# Nanobody variants against a putative pre-16S rRNA nuclease

The target was a putative pre-16S rRNA nuclease from the Terrabacteria group.

Target sequence: MSRLLGLDIGEKRIGIAISDAMGWIATPHSVYLRVGYGPDVRHIQQLMQQLGADSVVVGLPRNMDGSLGPSAMKAQAFADKLTEAGIPVTFWDERLSTVSAQRSLIEGGMRRQQRRDTVDKVAAAVILQAYLDAHTNQ

Starting nanobody, numbered sequentially along the chain: QVQLVESGGGLVQAGGSLRLSCAASGITFSILFMAWYRQDPGKQRALVARIYSDGETVYDDSVKGRFTISRDNAKNTVHLQMNSLKPEDTAVYYCNALASEGLPQYWGQGTQVTVSS

Computed backbone of the complex, before any changes:
Amino acid sequence: MSRLLGLDIGEKRIGIAISDAMGWIATPHSVYLRVGYGPDVRHIQQLMQQLGADSVVVGLPRNMDGSLGPSAMKAQAFADKLTEAGIPVTFWDERLSTVSAQRSLIEGGMRRQQRRDTVDKVAAAVILQAYLDAHTNQ
Amino acid sequence: QVQLVESGGGLVQAGGSLRLSCAASGITFSILFMAWYRQDPGKQRALVARIYSDGETVYDDSVKGRFTISRDNAKNTVHLQMNSLKPEDTAVYYCNALASEGLPQYWGQGTQVTVSS
């Protein structure tokens, strides 16, 4: 009965979402400004301990042809550091959810001053919710 | 059922070479990357090298210039050529693959590499 953390990993920011203890609902949590692999991983570890999460779901963006592009490779570089720190990582295909469409709608409807923070943590929640929905039916 | 089967591990003297191979079977989807990880006693798995379907590679700094990863996309196989081996390269090496449909990760059973001084 542990929570999951959902991560939308970018170059400068990580959007963070958290599940409930039963794994039914994903909620946007925060946006973390990246400093470097060491401090970034420690932040995720501390947050997981604080929130009672024991694993993470990482969204991977894919090109139109289904391949992994530079953005996905950078997200994987961070995920490799999480794995080295003992954090279980599951990838979620952003094409199997409405992450891209939700990101576009959110950006188009938002005021400029809060756009980036809201987009990143909502995107993380969309990723995590899609993962939870797929695994609740199992 | 998807299986990753490693081969090529063993005992070798420092300065020697080994070639690890991993074959993926039971996959009907394309594989987005294949990789080699290592695990030392009491530690977590750490990336050694990864190769993407487009040929792009990533190496851990400790093995750059000594190890070369390669893959045959048609056969879903990956190889790790390990040259100039050192005692600190001793570990269990795991094959890893990410498939395109649903992004499941698959892991092999591991193969022991032991480098004697």
């Amino acid at each position: 009965m542990s929570r999951l953390l959902g991560l939308d990993i970018g170059e400068k920011r990580i959007g963070i979402a958290i599940s409930d203890a039963m794994g039914w609902i994903a909620t946007p949590h925060s946006v973390y400004l990246r400093v470097g692999y060491g401090p970034d991983v420690r932040h995720i570890q501390q947050l997981m301990q604080q929130l009672g999460a024991d694993s993470v779901v990482v969204g991977l963006p894919r090109n139109m042809d289904g391949s992994l592009g530079p953005s996905a490779m950078k997200a994987q570089a961070f995920a490799d550091k999480l794995t080295e720190a003992g954090i279980p990582v599951t990838f979620w295909d952003e094409r199997l959810s409405t992450v891209s469409a939700q990101r576009s709608l959110i950006e188009g409807g938002m005021r400029r001053q809060q756009r980036r923070d809201t987009v990143d943590k909502v995107a993380a929640a969309v990723i995590l919710q899609a993962y939870l929905d797929a695994h609740t039916n199992q | 059922q998807v299986q990753l089967v490693e081969s090529g591990g063993g005992l070798v003297q420092a300065g020697g070479s080994l070639r690890l191979s991993c074959a993926a079977s039971g996959i009907t989807f394309s594989i987005l990357f294949m990789a080699w990880y290592r695990q030392d006693p009491g530690k977590q798995r750490a990336l050694v090298a990864r190769i993407y379907s487009d040929g792009e590679t990533v190496y851990d700094d400790s093995v750059k210039g000594r190890f070369t990863i390669s893959r045959d996309n048609a056969k879903n196989t990956v190889h790790l050529q390990m040259n100039s081996l050192k005692p600190e390269d001793t570990a269990v090496y795991y094959c890893n693959a990410l498939a395109s449909e649903g992004l499941p990760q698959y892991w092999g059973q591991g193969t022991q590499v032991t480098v004697s001084s």

All structures and binding effects here were computed rather than measured, and could be mistaken.

## S30G and F33S

For S30G with F33S, the predicted consequence was much weaker binding. In the binder's CDR1, S30 had made no lasting contact, while F33 had rested against target Q76. The variant could not be placed reliably on the target. Glycine may have loosened the loop, and serine offers almost no nonpolar surface, but the two effects could not be separated.

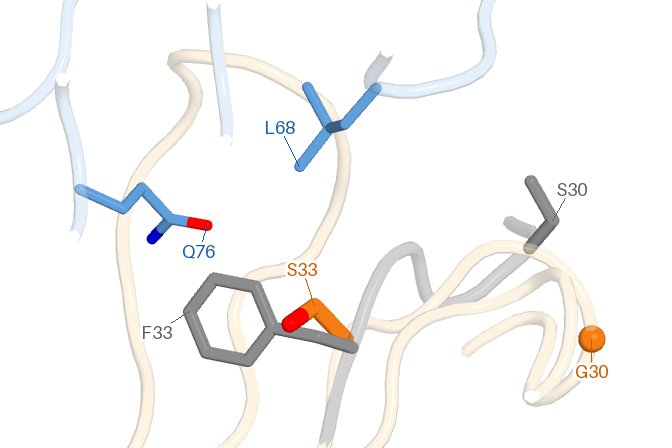
F33S and S30G are overlaid on the parent pose near target L68 and Q76, with old side chains gray, new ones orange and target residues blue. In every panel, a dashed line is a polar contact in that particular model; only those that persist from model to model count as bonds in the text.

## S30R and D54G

The S30R/D54G variant was thought to leave the binder better able to bind. Unlike serine, R30 reached the target, hydrogen bonding to the backbone of D65, although it also brought its positive charge near target R62. In CDR2, D54 had only grazed target M73, and G54 made no stable contact. The new hydrogen bond plausibly outweighed any repulsion, though glycine may also have contributed. Both mutations entered the parent sequence.

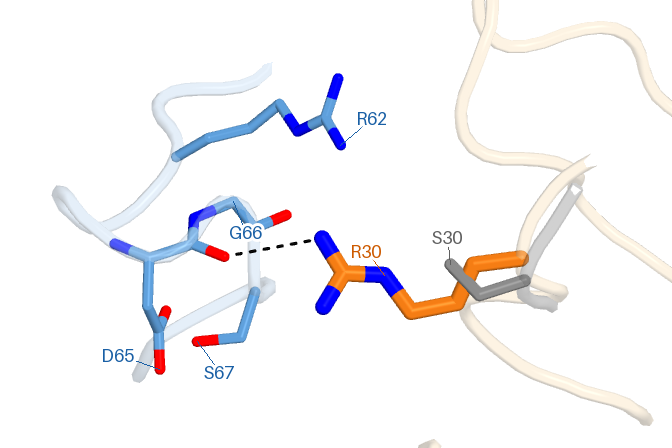
S30R is shown with target R62, D65, G66 and S67.

## F33Y and R50V

For F33Y with R50V, the model expected binding to fall sharply, and it found no dependable arrangement of the complex. Binder F33 had lain against target Q76, and R50 in CDR2 had formed a salt bridge with target D80. Valine is too short and uncharged to replace that bridge, making it the likelier culprit, although tyrosine's added hydroxyl was not tested alone.

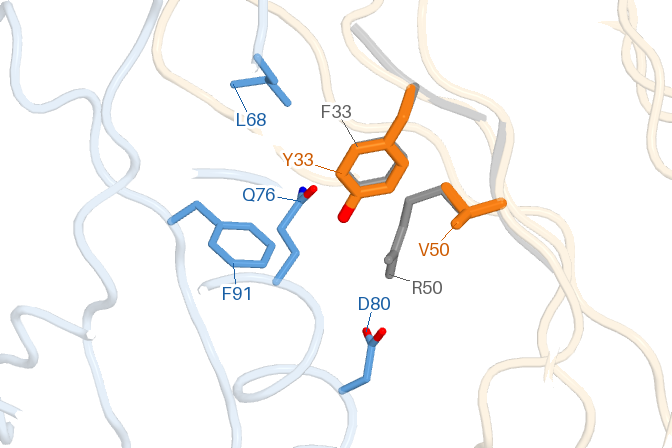
F33Y and R50V are overlaid on the parent pose near target L68, Q76, D80 and F91.

## S100L and Q105M

The binder's CDR3 was altered by S100L and Q105M, and its predicted grip loosened greatly. The backbone of S100 had hydrogen bonded to target R62. Q105 had bonded to the backbone of target V89 and leaned on F91. The variant's position was uncertain, but methionine lacks glutamine's hydrogen-bonding amide, and leucine may have crowded the loop beside R62.

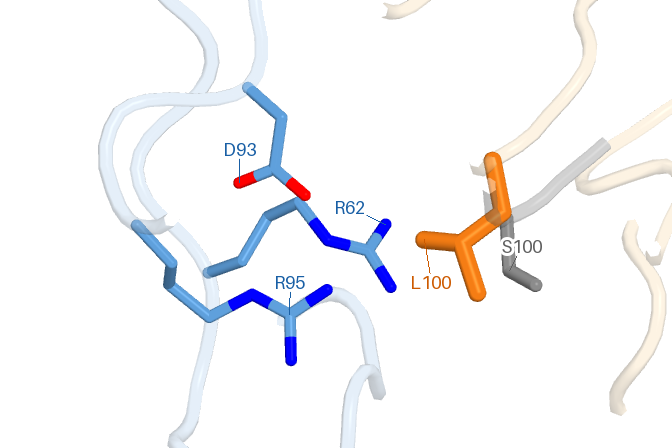
S100L is shown with target R62, D93 and R95.

## Y52F and L103W

Y52F with L103W was computed to be highly unfavorable for binding, with no reliable placement. Y52 in CDR2 had covered target L68, M73 and Q76 and hydrogen bonded to Q76. L103 in CDR3 had nestled among target L60, R62, F91, W92 and D93. Phenylalanine lacks the hydroxyl available for that bond, and tryptophan may have been too large for leucine's site.

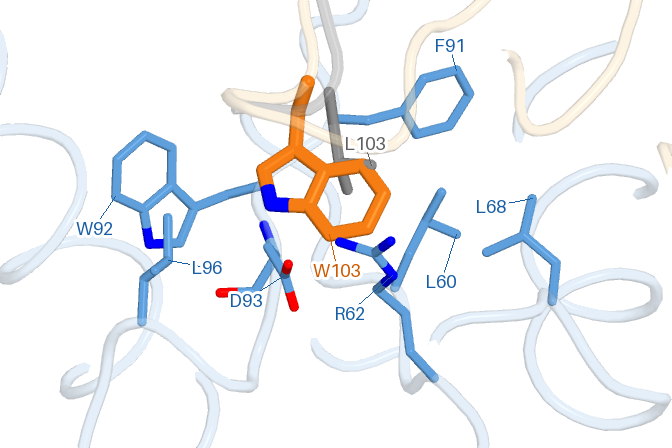
L103W is overlaid on the parent pose among target L60, R62, L68, F91, W92, D93 and L96.

## L98Y and S100Y

L98Y with S100Y probably impaired binding severely, according to the model. In CDR3, L98 had lightly brushed target L60, L68, Q76 and F91, while S100 had made its backbone bond to R62. No trustworthy complex emerged. Those light contacts did not necessarily mean there was room for a ring, and either tyrosine could have displaced the loop.

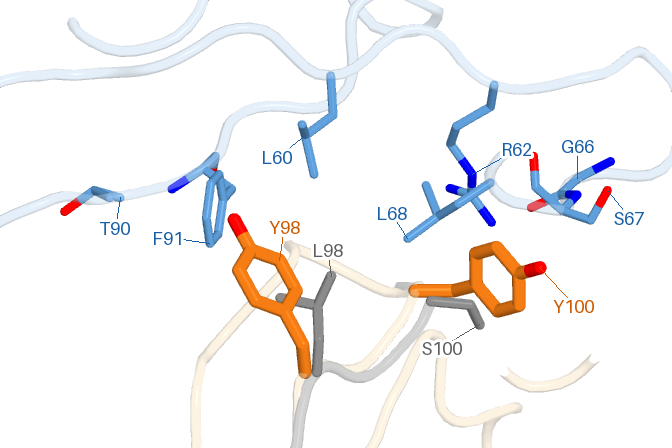
L98Y and S100Y are overlaid on the parent pose near target L60, R62, G66, S67, L68, T90 and F91.

## Y52F and L103F

For Y52F with L103F, the predicted consequence was a large loss of binding, and the binder's placement was unresolved. A flat ring may have suited the site around target L60, F91 and W92 less well than branched leucine. However, this variant and the tryptophan one both carried Y52F, so losing the hydrogen bond to target Q76 could have explained both results.

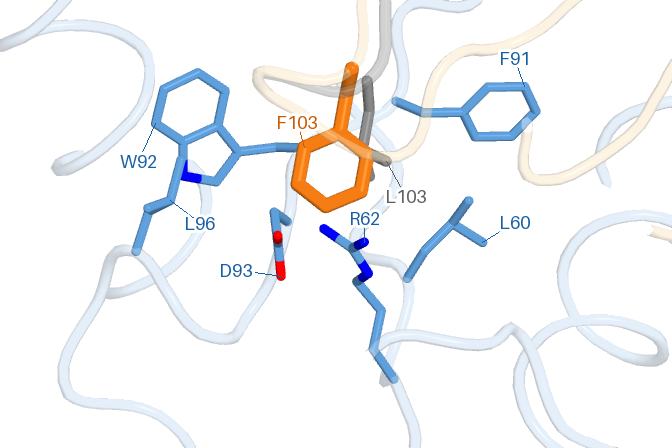
L103F is overlaid on the parent pose among target L60, R62, F91, W92, D93 and L96.

## L32N and E56I

The L32N/E56I variant was thought to leave the binder far less able to bind. N32 in CDR1 still met target L68, I56 in CDR2 still met target M73, and binder L98 gained contact with target F91. The contacts therefore did not explain the drop. One possibility was that polar asparagine made a poor partner for nonpolar L68.

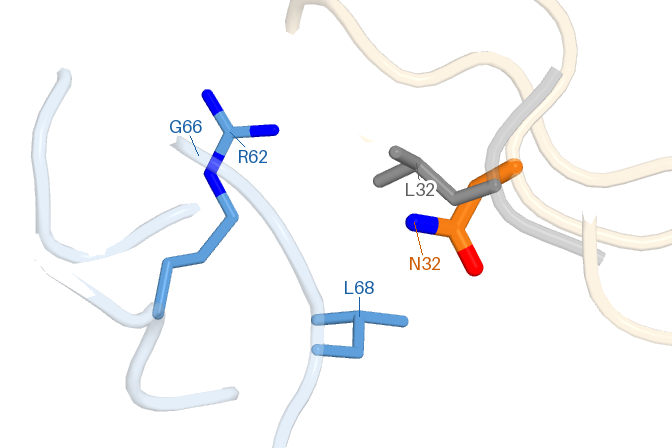
L32N is shown with target R62, G66 and L68.

## S53D and T57I

For S53D with T57I, the model expected binding to rise. Neither CDR2 position touched the target consistently before or after, so contacts offered no explanation. An indirect effect on loop shape was possible, since isoleucine favors extended backbones and aspartate often suits turns. Both mutations joined the parent sequence.

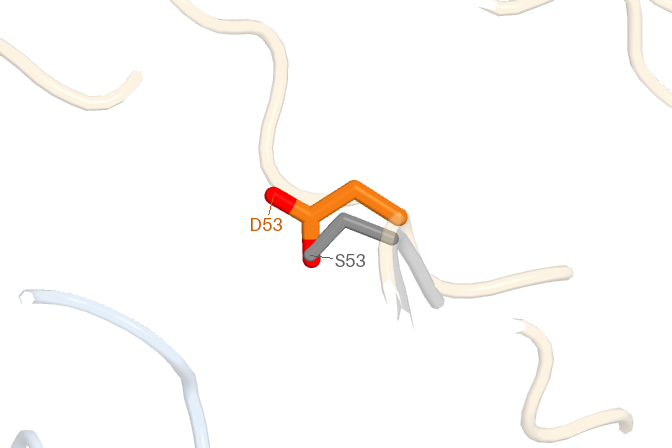
S53D is shown, with no target residue close enough to draw.

## F33T and P104R

The binder was altered by F33T and P104R, which loosened its modelled grip. T33 gave up phenylalanine's contact with target Q76 and only skimmed L68. Binder R30 also lost its bond to target D65, and L32 its contact with L68. Position 104 in CDR3 had no persistent contact in either form, but removing proline may have relaxed the loop and shifted the binder.

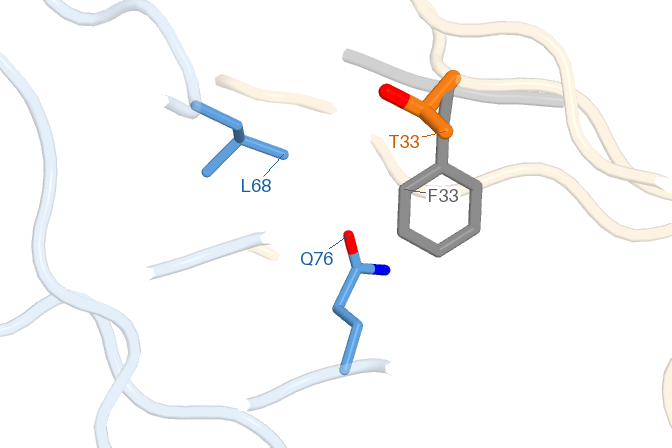
F33T is shown with target L68 and Q76.

## L32F and S100P

L32F with S100P was predicted to be very unfavorable for binding, and the complex could not be modelled with confidence. Binder L32 had sat against target L68, where a ring might not fit. Proline restricts the backbone and removes its amide hydrogen, so it could have disturbed the geometry that let S100 bond to target R62.

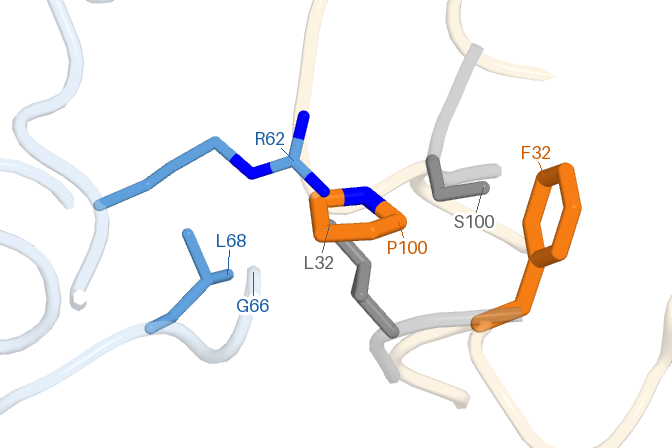
S100P and L32F are overlaid on the parent pose near target R62, G66 and L68.

## L32I and L103W

L32I with L103W probably weakened binding greatly, in a prediction that gave no credible placement. Isoleucine kept the binder's position 32 nonpolar but changed the shape that had met target L68. Tryptophan again added bulk where leucine had fitted among target L60, F91 and W92. A second steep drop, now with Y52 intact, strengthened the case for crowding without isolating it.

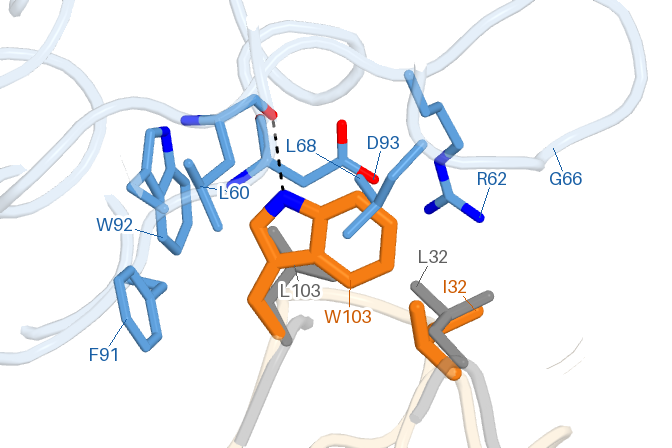
L103W and L32I are shown with target L60, R62, G66, L68, F91, W92 and D93.

## F29S and F33T

For F29S with F33T, the predicted consequence was improved binding. Position 29 in CDR1 made no lasting contact either way, and T33 only grazed target L68 and Q76. However, binder R50 now lay against Q76, and S100 gained a further hydrogen bond to target R62. The smaller threonine may have made room for R50. Because F33T had fared worse alongside P104R, its partner mutation evidently mattered. F29S and F33T were both taken into the parent sequence.

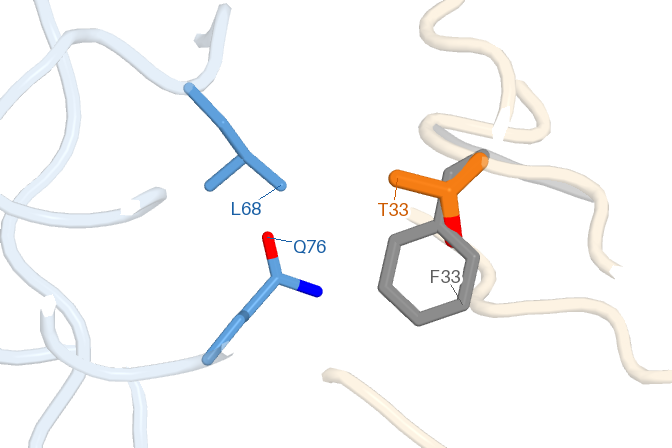
F33T is shown beside target L68 and Q76.

## R30S and T33F

The R30S/T33F variant, which restored two starting residues, was thought to leave the binder less able to bind. F33 regained its contact with target Q76, but S30 lost the bond to the target's D65 backbone, and binder S100 lost its added bond to R62. The ring apparently did not compensate for those polar contacts.

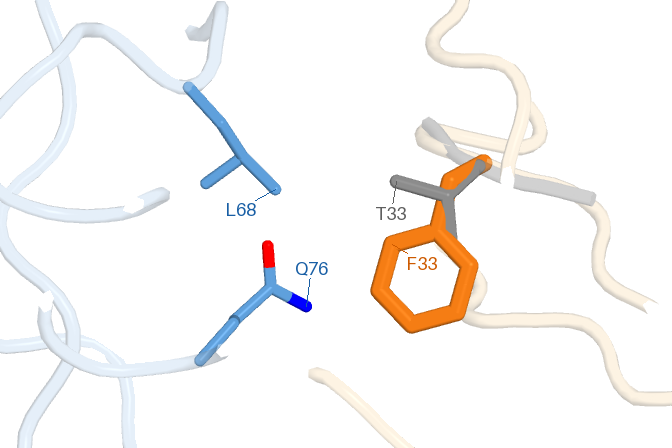
T33F is shown with target L68 and Q76.

## L98M and L103G

For L98M with L103G, the model expected binding to fall. In CDR3, M98 pressed more firmly against target L60 and F91 than leucine had. G103, however, kept only a faint touch on F91, and binder S100 lost its added bond to target R62. Methionine seemingly could not make up for emptying the site L103 had filled.

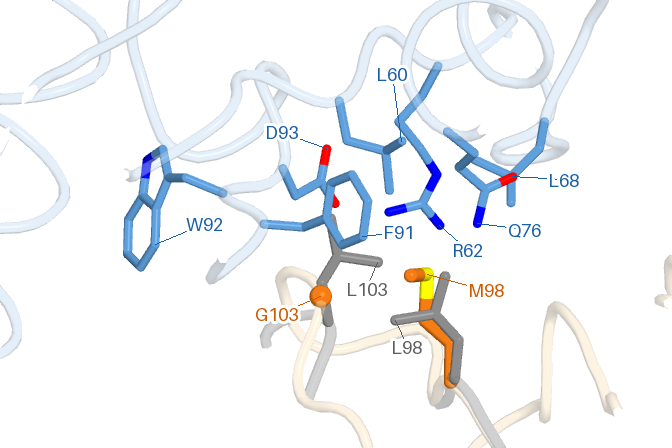
L103G and L98M are shown with target L60, R62, L68, Q76, F91, W92 and D93.

## The resulting design

The best design carried F29S, S30R, F33T, S53D, D54G and T57I. It was predicted to bind far better than the starting nanobody, with a confidently modelled interface.

Final sequence: QVQLVESGGGLVQAGGSLRLSCAASGITSRILTMAWYRQDPGKQRALVARIYDGGEIVYDDSVKGRFTISRDNAKNTVHLQMNSLKPEDTAVYYCNALASEGLPQYWGQGTQVTVSS

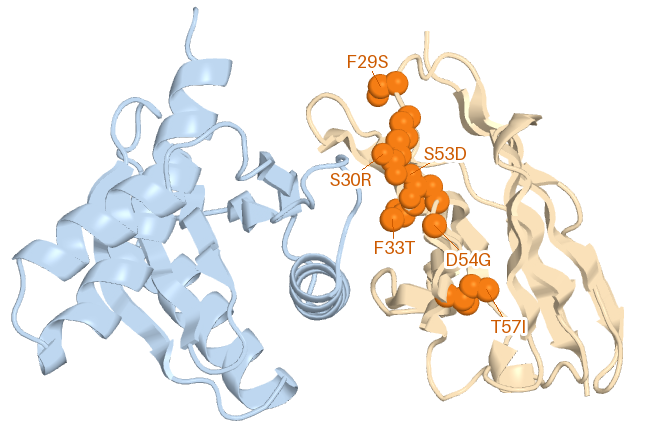
The whole final complex is shown with the target pale blue, the binder pale orange and side chains differing from the start as orange spheres.

## What the predictions favor

On the target's helical face, the predictions favored binder R50 for its salt bridge to D80, and Y52 for a ring against L68 and M73 plus a hydrogen bond to Q76. Binder E56 also met M73. Framework residues, never varied, extended this surface: Y37 and L47 engaged target D80, while Q44 and A46 met E84.

In CDR3, the preference was for a medium-sized aliphatic L103 against target L60, F91 and W92, a small polar S100 bonding to R62, and the Q105 amide at the V89 backbone. In CDR1, it was for a long hydrogen-bond donor, R30, reaching the target's D65 backbone, L32 against L68, and compact T33 in combination with S29.

Changes to avoid in the binder included rings or glycine at 103, bulk or proline at 100, replacement of L32, and loss of the R50 charge, Y52 hydroxyl or Q105 amide. Every variant carried two mutations, so these single-position preferences remained inferences.